Biochemist: The target is a DUF1801 domain-containing protein from Actinomycetaceae: MTANFALPLDPQSFLCSIPDRQVREDCCELAQIMTRITGQNPVMWGPSIVGFGRLDRKENPHCMCDGLEVGFAPRSGKIFLYLRRYSHHYEDLIAQMGDVRKGRASIAFDSLSELDRDVLEDLITYAWEDCSISEE

The starting design is a 70-residue minibinder: SRARDRRQFLELLRRSRGRFRPWRDRLGAEDAAWFLREQIEGLEEVYPAAAQDPEIQELVREIRRELRAQ

Here is the predicted structure of the unmutated complex.
């Protein structure tokens, strides 16, 4: 883990500390979804940034770009989902997802209940697999 | 030890500062600045005694000034 920066902060302690019940439940669910899709345990990249990245050096010899390949954070009354590549790369999925605000490589939304869950999981899957060159 | 924690804080802080440009290119300036502020706050939480060191405080202030200029 020579190139990765991860804080020795406990993701479960953070998730449990979120005061707004709806945001807490959505972030807990999002963490479970992303753990399942990525096969990685969440790590903290700040007091409120939950990240997922490949730690296996053998499978990812070029270092995983800053070590936060996908992730999320509750911020300013919204939940931000961070993507590996620019948002326009995933434009078709984002357009199907629901009413979200697009950032450069992120989307933001108020609640998971506003989103199509299958499209959300497809987006996370594509963003995660985008880092692994599985095309021939 | 306090000396080890101080070294670790400084090393990680400088590494985090060095990550700003890749994150700005990926996420945009606003999100990248917020990420770096979050990492600084995380370091202060993990190493609270080192965070009180005058040299470390001066470096953190310098970085925060640079972030406001973004």
């Amino acid at each position: 883990m020579t190139a990765n920066f991860a804080l020795p902060l406990d993701p479960q302690s953070f998730l449990c500390s979120i005061p707004d019940r709806q945001v807490r439940e959505d972030c807990c669910e999002l963490a479970q979804i992303m753990t399942r899709i990525t096969g990685q345990n969440p790590v903290m990249w700040g007091p409120s940034i939950v990240g997922f990245g490949r730690l296996d050096r053998k499978e990812n010899p070029h270092c995983m770009c800053d070590g936060l390949e996908v992730g999320f954070a509750p911020r300013s009354g919204k939940i931000f989902l961070y993507l590996r590549r620019y948002s326009h790369h995933y434009e078709d999925l984002i357009a199907q997802m629901g009413d979200v605000r697009k950032g450069r490589a992120s989307i933001a939304f108020d609640s998971l209940s506003e989103l199509d869950r299958d499209v959300l999981e497809d987006l996370i899957t594509y963003a995660w697999e985008d880092c692994s060159i599985s095309e021939e | 030890s306090r000396a080890r924690d101080r070294r670790q804080f400084l090393e990680l802080l400088r590494r985090s500062r060095g990550r700003f440009r890749p994150w700005r290119d990926r996420l945009g300036a606003e999100d990248a600045a917020w990420f770096l502020r979050e990492q600084i706050e995380g370091l202060e939480e993990v190493y609270p005694a080192a965070a009180q060191d005058p040299e470390i405080q001066e470096l953190v202030r310098e970085i925060r000034r640079e972030l406001r200029a973004q």

How does it sit?

Structural biologist: Two helices make the contacts. The first reaches target Trp45, Asp66 and Arg104, while the second runs from target Arg75 past the Pro47 to Ile49 loop to Leu7 and Leu9. Every structure and binding effect here is computed, not measured.

Biochemist: What does methionine in place of Arg15 do?

Structural biologist: Arg15 only grazes target Thr2 and Asn4, yet the mutant ranks far lower. Methionine rests on target Phe5, apparently a poor trade for a polar, charged tip.

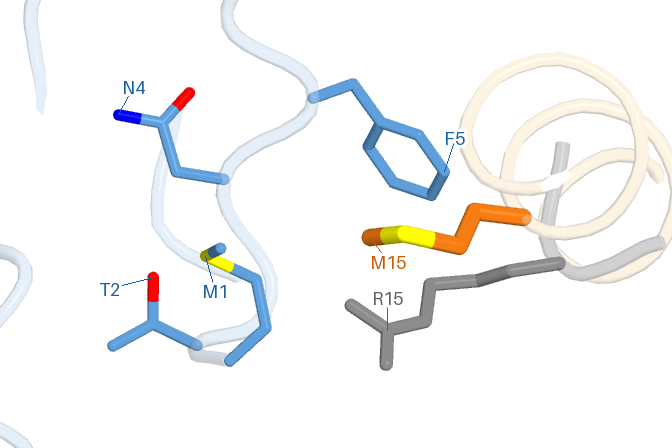
Methionine (orange) in place of Arg15 (gray), near target Asn4 and Phe5 (blue). Here and below, any dashes link polar atoms that lie close in one sampled model; the description keeps to bonds found in a majority of the models.

Biochemist: And isoleucine in place of Leu12, with lysine in place of Glu38?

Structural biologist: Leu12 has no lasting contact; Glu38 lies against target Pro47 and Ile49 and hydrogen-bonds to Ser48. Predicted affinity is much lower. Ile12 reaches target Phe5, but Lys38 hardly meets the loop, perhaps because it cannot accept hydrogen bonds.

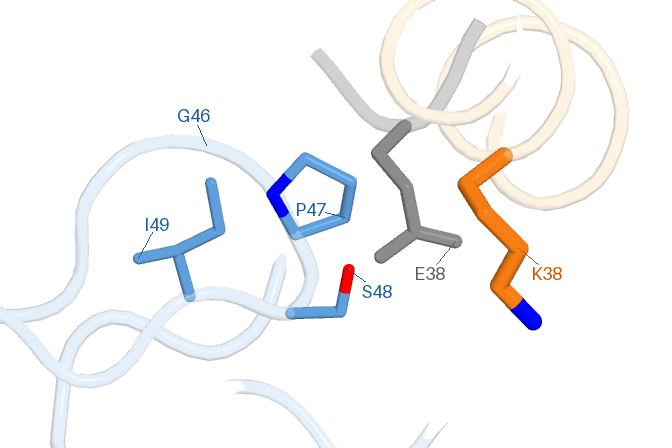
Lysine in place of Glu38, near target Pro47 and Ser48.

Biochemist: What about just glutamine in place of Glu38?

Structural biologist: Changing that same loop contact is expected to hurt badly. No reliable placement emerges, hinting that the negative charge matters.

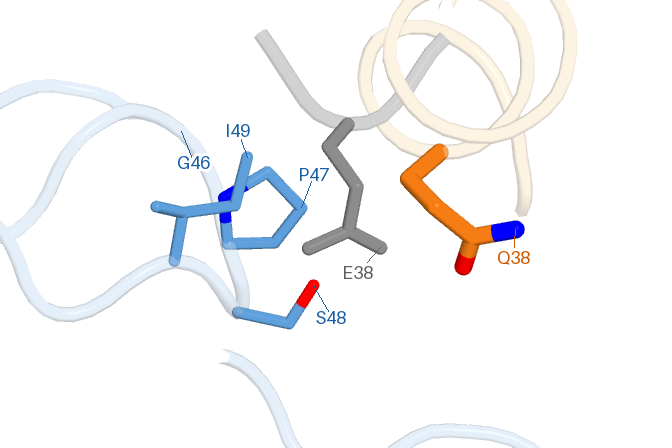
Glutamine in place of Glu38, near target Ser48 and Ile49.

Biochemist: Asparagine in place of Trp23, and glutamine in place of Trp34?

Structural biologist: Trp23 touches target Trp45, and Trp34 covers target Ile49, Ala73 and Arg75. The pair ranks far lower. The binder shifts and both new side chains make little contact, probably lacking the nonpolar bulk.

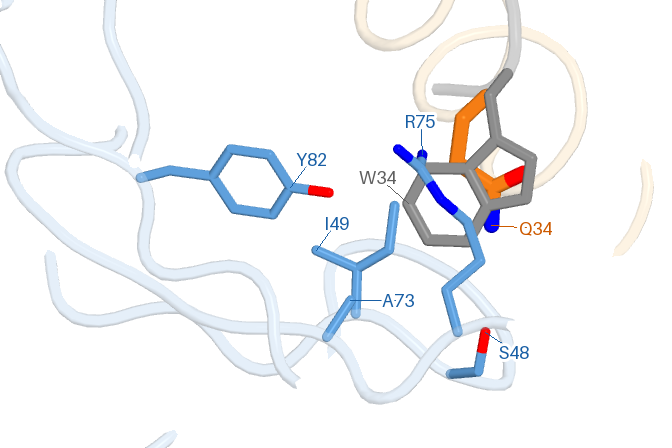
Glutamine in place of Trp34, near target Ile49 and Arg75.

Biochemist: Histidine in place of Gly42?

Structural biologist: Gly42 skims target Leu7 and Pro47. The mutant is predicted to bind more weakly. Histidine presses on Pro47 and seems to crowd the binder aside, costing its Glu38 a bond to the target's Ser48 backbone.

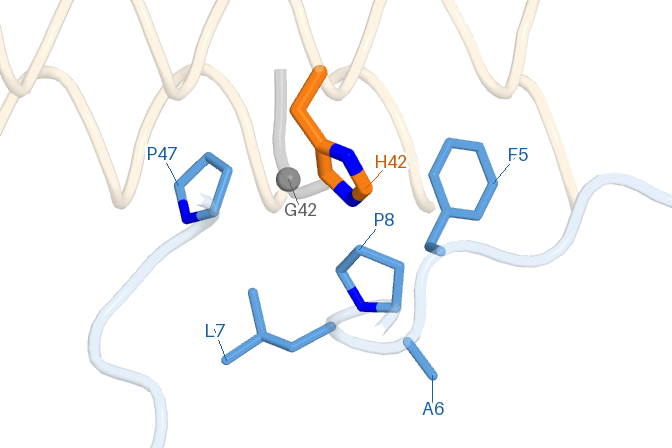
Histidine in place of Gly42, near target Leu7 and Pro47.

Biochemist: Lysine in place of Arg19, plus tyrosine in place of Leu43?

Structural biologist: The originals contact target Asp66 and Leu7, respectively. This is expected to reduce affinity sharply. The binder's position becomes uncertain, so contacts cannot explain why.

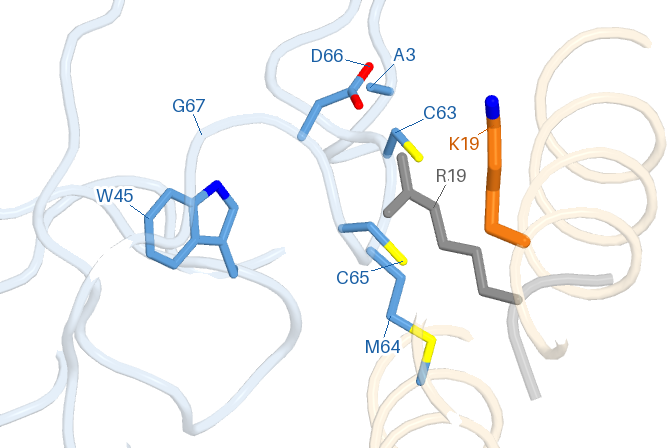
Lysine in place of Arg19, near target Asp66.

Biochemist: How about isoleucine in place of Arg26 and aspartate in place of Leu27?

Structural biologist: Arg26 bonds to the target backbone at Leu68, Glu69 and Leu83; Leu27 brushes target Tyr82. Predicted affinity is far lower, with no dependable pose. Lost hydrogen bonds or a partly buried charge could be responsible.

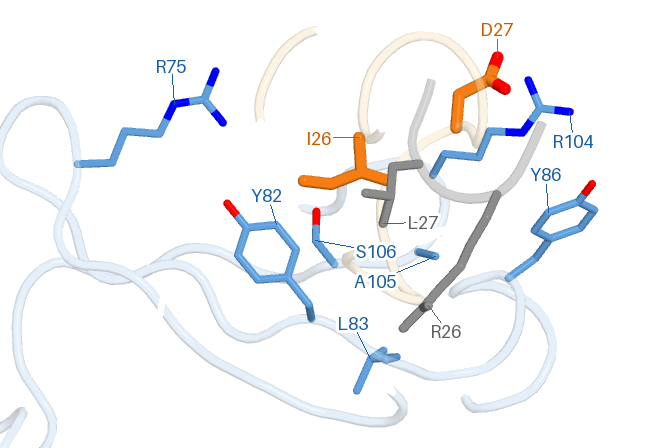
Isoleucine and aspartate in place of Arg26 and Leu27, overlaid on the earlier pose near target Tyr82 and Leu83.

Biochemist: Phenylalanine in place of Trp34?

Structural biologist: That tryptophan covers target Ile49, Ala73 and Arg75. The mutant is predicted to bind more tightly and becomes the baseline for later rounds. Phenylalanine keeps those partners and adds target Tyr82, so a smaller ring may fit better. Binder Asp31 gains a bond to target Ser106, though some first-helix contacts go.

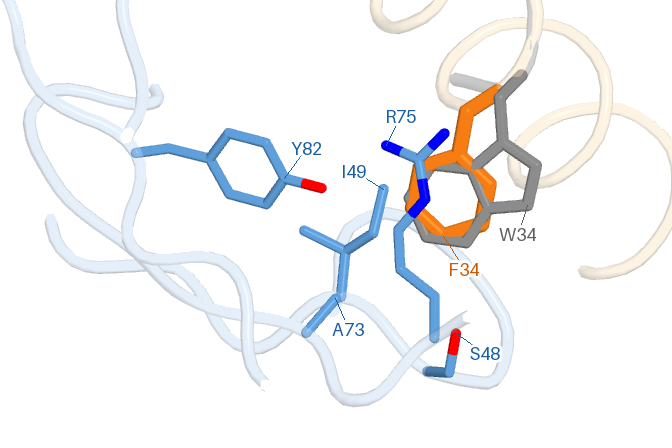
Phenylalanine in place of Trp34, near target Ile49, Arg75 and Tyr82.

Biochemist: Leucine in place of Gln39?

Structural biologist: Gln39 hydrogen-bonds to the backbone of target Phe5 and Trp45. The mutation is expected to hurt greatly. Leucine only grazes them, and its inability to form those bonds is the likely cause.

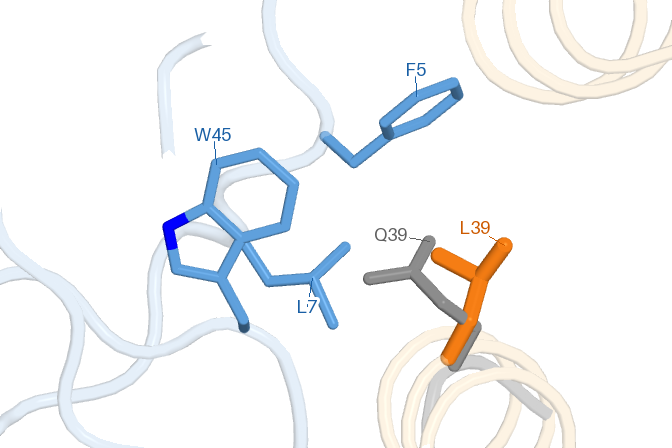
Leucine in place of Gln39, near target Phe5 and Trp45.

Biochemist: And isoleucine in place of Asp31?

Structural biologist: Asp31 forms a salt bridge with target Arg75 and bonds to Ser106. This ranks far lower and cannot be placed confidently. Presumably a hydrocarbon leaves both polar partners unsatisfied.

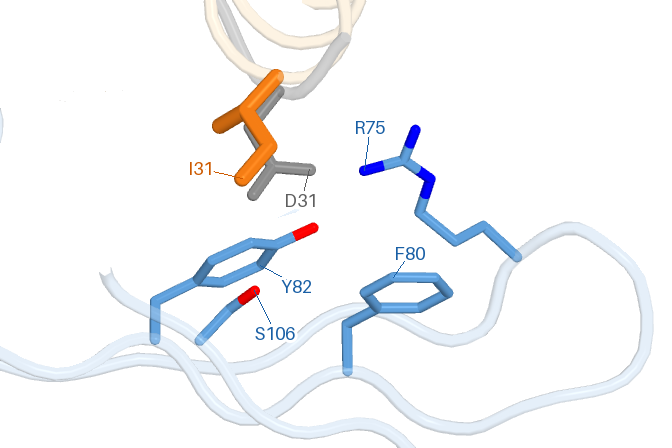
Isoleucine in place of Asp31, overlaid on the earlier pose near target Arg75 and Ser106.

Biochemist: Arginine in place of Gln8, with glutamine in place of Glu38?

Structural biologist: Gln8 has no stable partner, while Glu38 now bonds to the backbone of both target Ser48 and Ile49. Predicted affinity is much lower, and the pose is unresolved. Round three suggests that losing the glutamate could be enough.

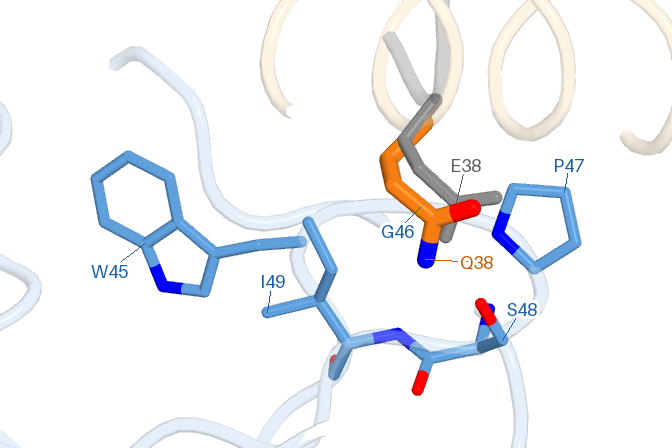
Glutamine in place of Glu38, overlaid on the earlier pose near target Ser48 and Ile49.

Biochemist: Leucine in place of Arg19, and aspartate in place of Glu38?

Structural biologist: Arg19 touches target Phe5 and pairs with Asp66; Glu38 holds the loop. The variant ranks far lower, without a trustworthy pose. Aspartate may be too short, but removing the arginine's salt bridge could also explain it.

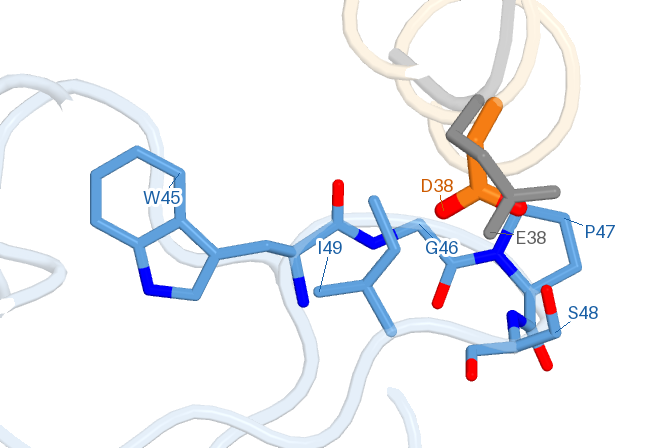
Aspartate in place of Glu38, overlaid on the earlier pose near target Ser48.

Biochemist: Isoleucine in place of Arg19, with leucine in place of Phe35?

Structural biologist: Arg19 has those same partners, and Phe35 nestles among target Ile49, Cys65, Leu68 and Tyr82. This is predicted to bind far more weakly. No clear pose emerges; the lost charge, the lost ring or both may matter.

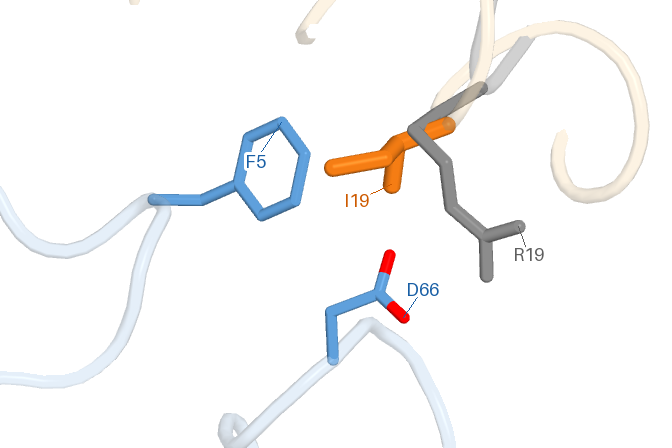
Isoleucine in place of Arg19, overlaid on the earlier pose near target Phe5 and Asp66.

Biochemist: What of proline in place of Arg26 and lysine in place of Val46?

Structural biologist: Arg26 now meets target Pro61, His62 and Met64; Val46 sits on target Pro8 and Leu9. The pair is expected to reduce affinity greatly. The binder shifts, its Pro26 makes no lasting contact, and its Lys46 lies on target Leu7 and Pro8. Proline may distort the helix, and lysine probably suits that oily patch poorly.

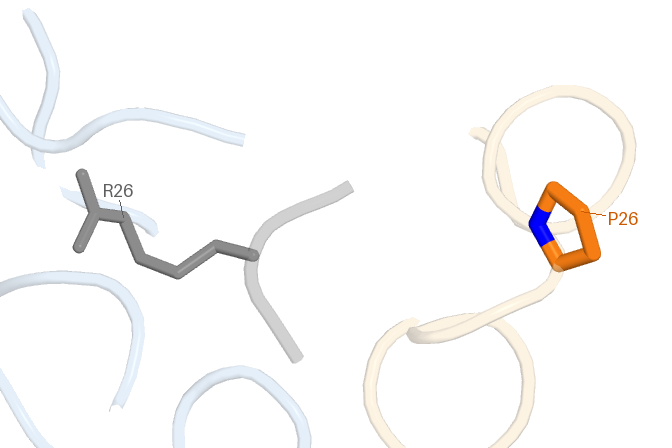
Proline in place of Arg26, with the old binder overlaid on the new pose.

Biochemist: Lysine in place of Glu41, and arginine in place of Glu45?

Structural biologist: The glutamates touch target Pro47 and Leu9, respectively. Predicted affinity is about unchanged, so the baseline stays. Both contacts persist and Arg45 also reaches Pro47, suggesting that neither site needs an acid.

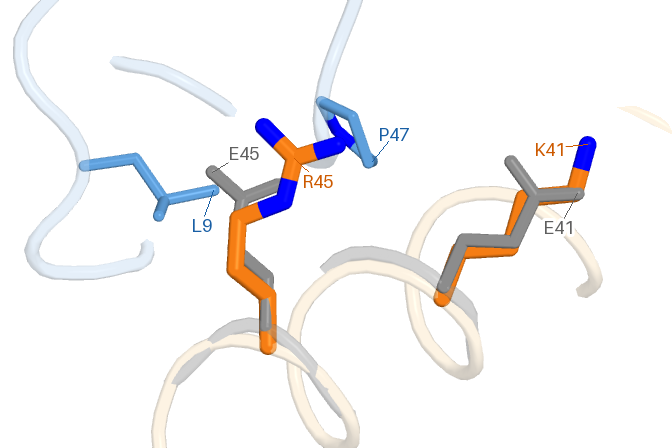
Lysine and arginine in place of Glu41 and Glu45, near target Leu9 and Pro47.

Biochemist: Phenylalanine in place of Leu43, again with arginine in place of Glu45?

Structural biologist: Leu43 rests on target Leu7, and Glu45 on target Leu9. Together the mutations are expected to enhance affinity, and both join the baseline. Phe43 keeps the Leu7 contact, while Arg45 turns to target Pro47. The broader ring may pack better, though neither mutation appears alone.

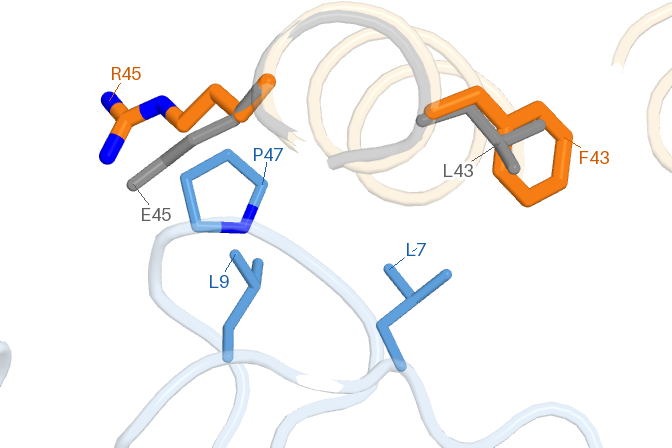
Phenylalanine and arginine in place of Leu43 and Glu45, near target Leu7, Leu9 and Pro47.

Biochemist: Alanine in place of Arg15?

Structural biologist: Here Arg15 bonds to the backbone of target Asn4 and leans on Phe5. The mutant ranks lower. Alanine still touches Phe5, so the missing hydrogen bond plausibly contributes.

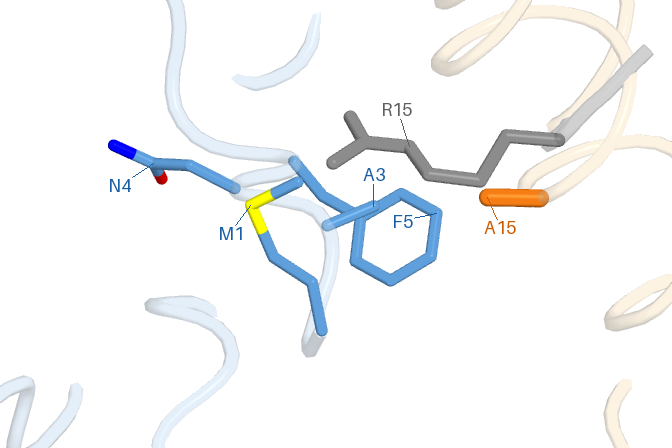
Alanine in place of Arg15, near target Asn4 and Phe5.

Biochemist: Valine in place of Ser16, with glutamine in place of Glu38?

Structural biologist: Ser16 brushes target Phe5, and Glu38 still grips the loop. Predicted affinity is lower. Valine settles against Phe5; glutamine keeps the bonds to target Ser48 but loses the one to Ile49. A neutral amide probably holds this backbone less well than a carboxylate.

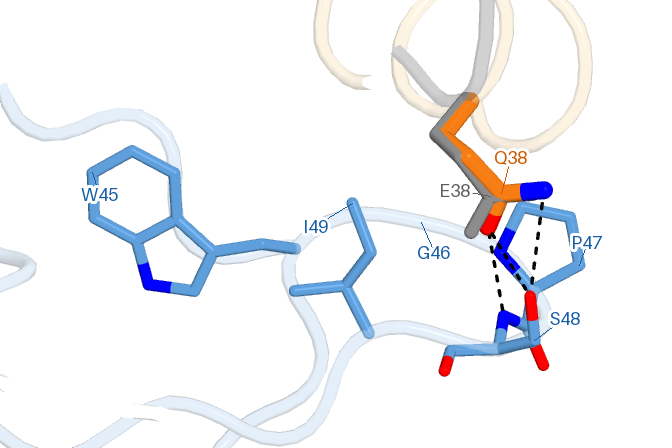
Glutamine in place of Glu38, near target Ser48 and Ile49.

Biochemist: Leucine in place of Gln39, plus glutamine in place of Glu41?

Structural biologist: Gln39 bridges the backbone of target Phe5 and Trp45; Glu41 touches target Pro47. This is expected to hurt severely. Packing against Phe5 and Pro47 survives, but the hydrogen bonds vanish, the likely cause given round nine.

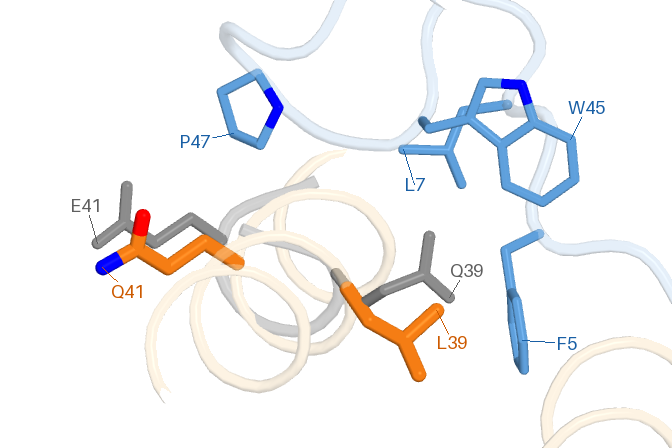
Leucine and glutamine in place of Gln39 and Glu41, near target Phe5, Trp45 and Pro47.

Biochemist: Which design comes out best overall?

Structural biologist: The one with phenylalanine in place of both Trp34 and Leu43, and arginine in place of Glu45. It ranks far higher than the start, with a confidently predicted interface: SRARDRRQFLELLRRSRGRFRPWRDRLGAEDAAFFLREQIEGFERVYPAAAQDPEIQELVREIRRELRAQ

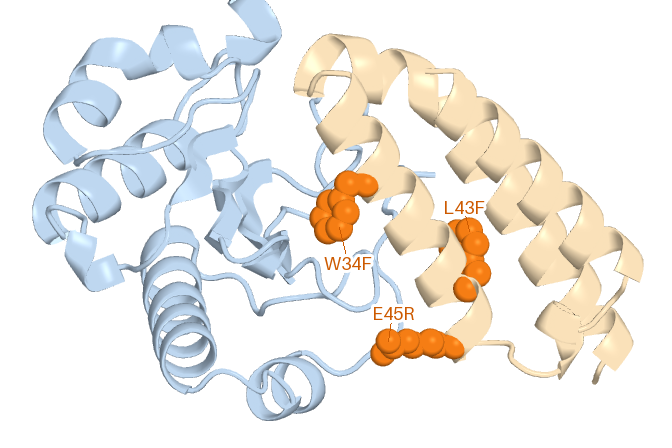
The final complex, with the target pale blue, the binder pale orange and the mutated side chains as orange spheres.

Biochemist: So what does this target want from a binder?

Structural biologist: The predictions favor precise polar anchors on the second helix: Glu38 for the target's Ser48 loop, Gln39 for the backbone of target Phe5 and Trp45, and Asp31 for target Arg75 and Ser106. Among these sit the binder's aromatic rings, with phenylalanine preferred at 34 and, on evidence from paired mutations only, at 35 and 43. On the first helix they favor arginine at 15, and probably at 19 and 26. Binder positions 41 and 45 tolerate positive charge. The predictions argue against hydrocarbon side chains at the polar anchors, neutralizing or reversing the charge at 38, and a bulky residue such as histidine at 42.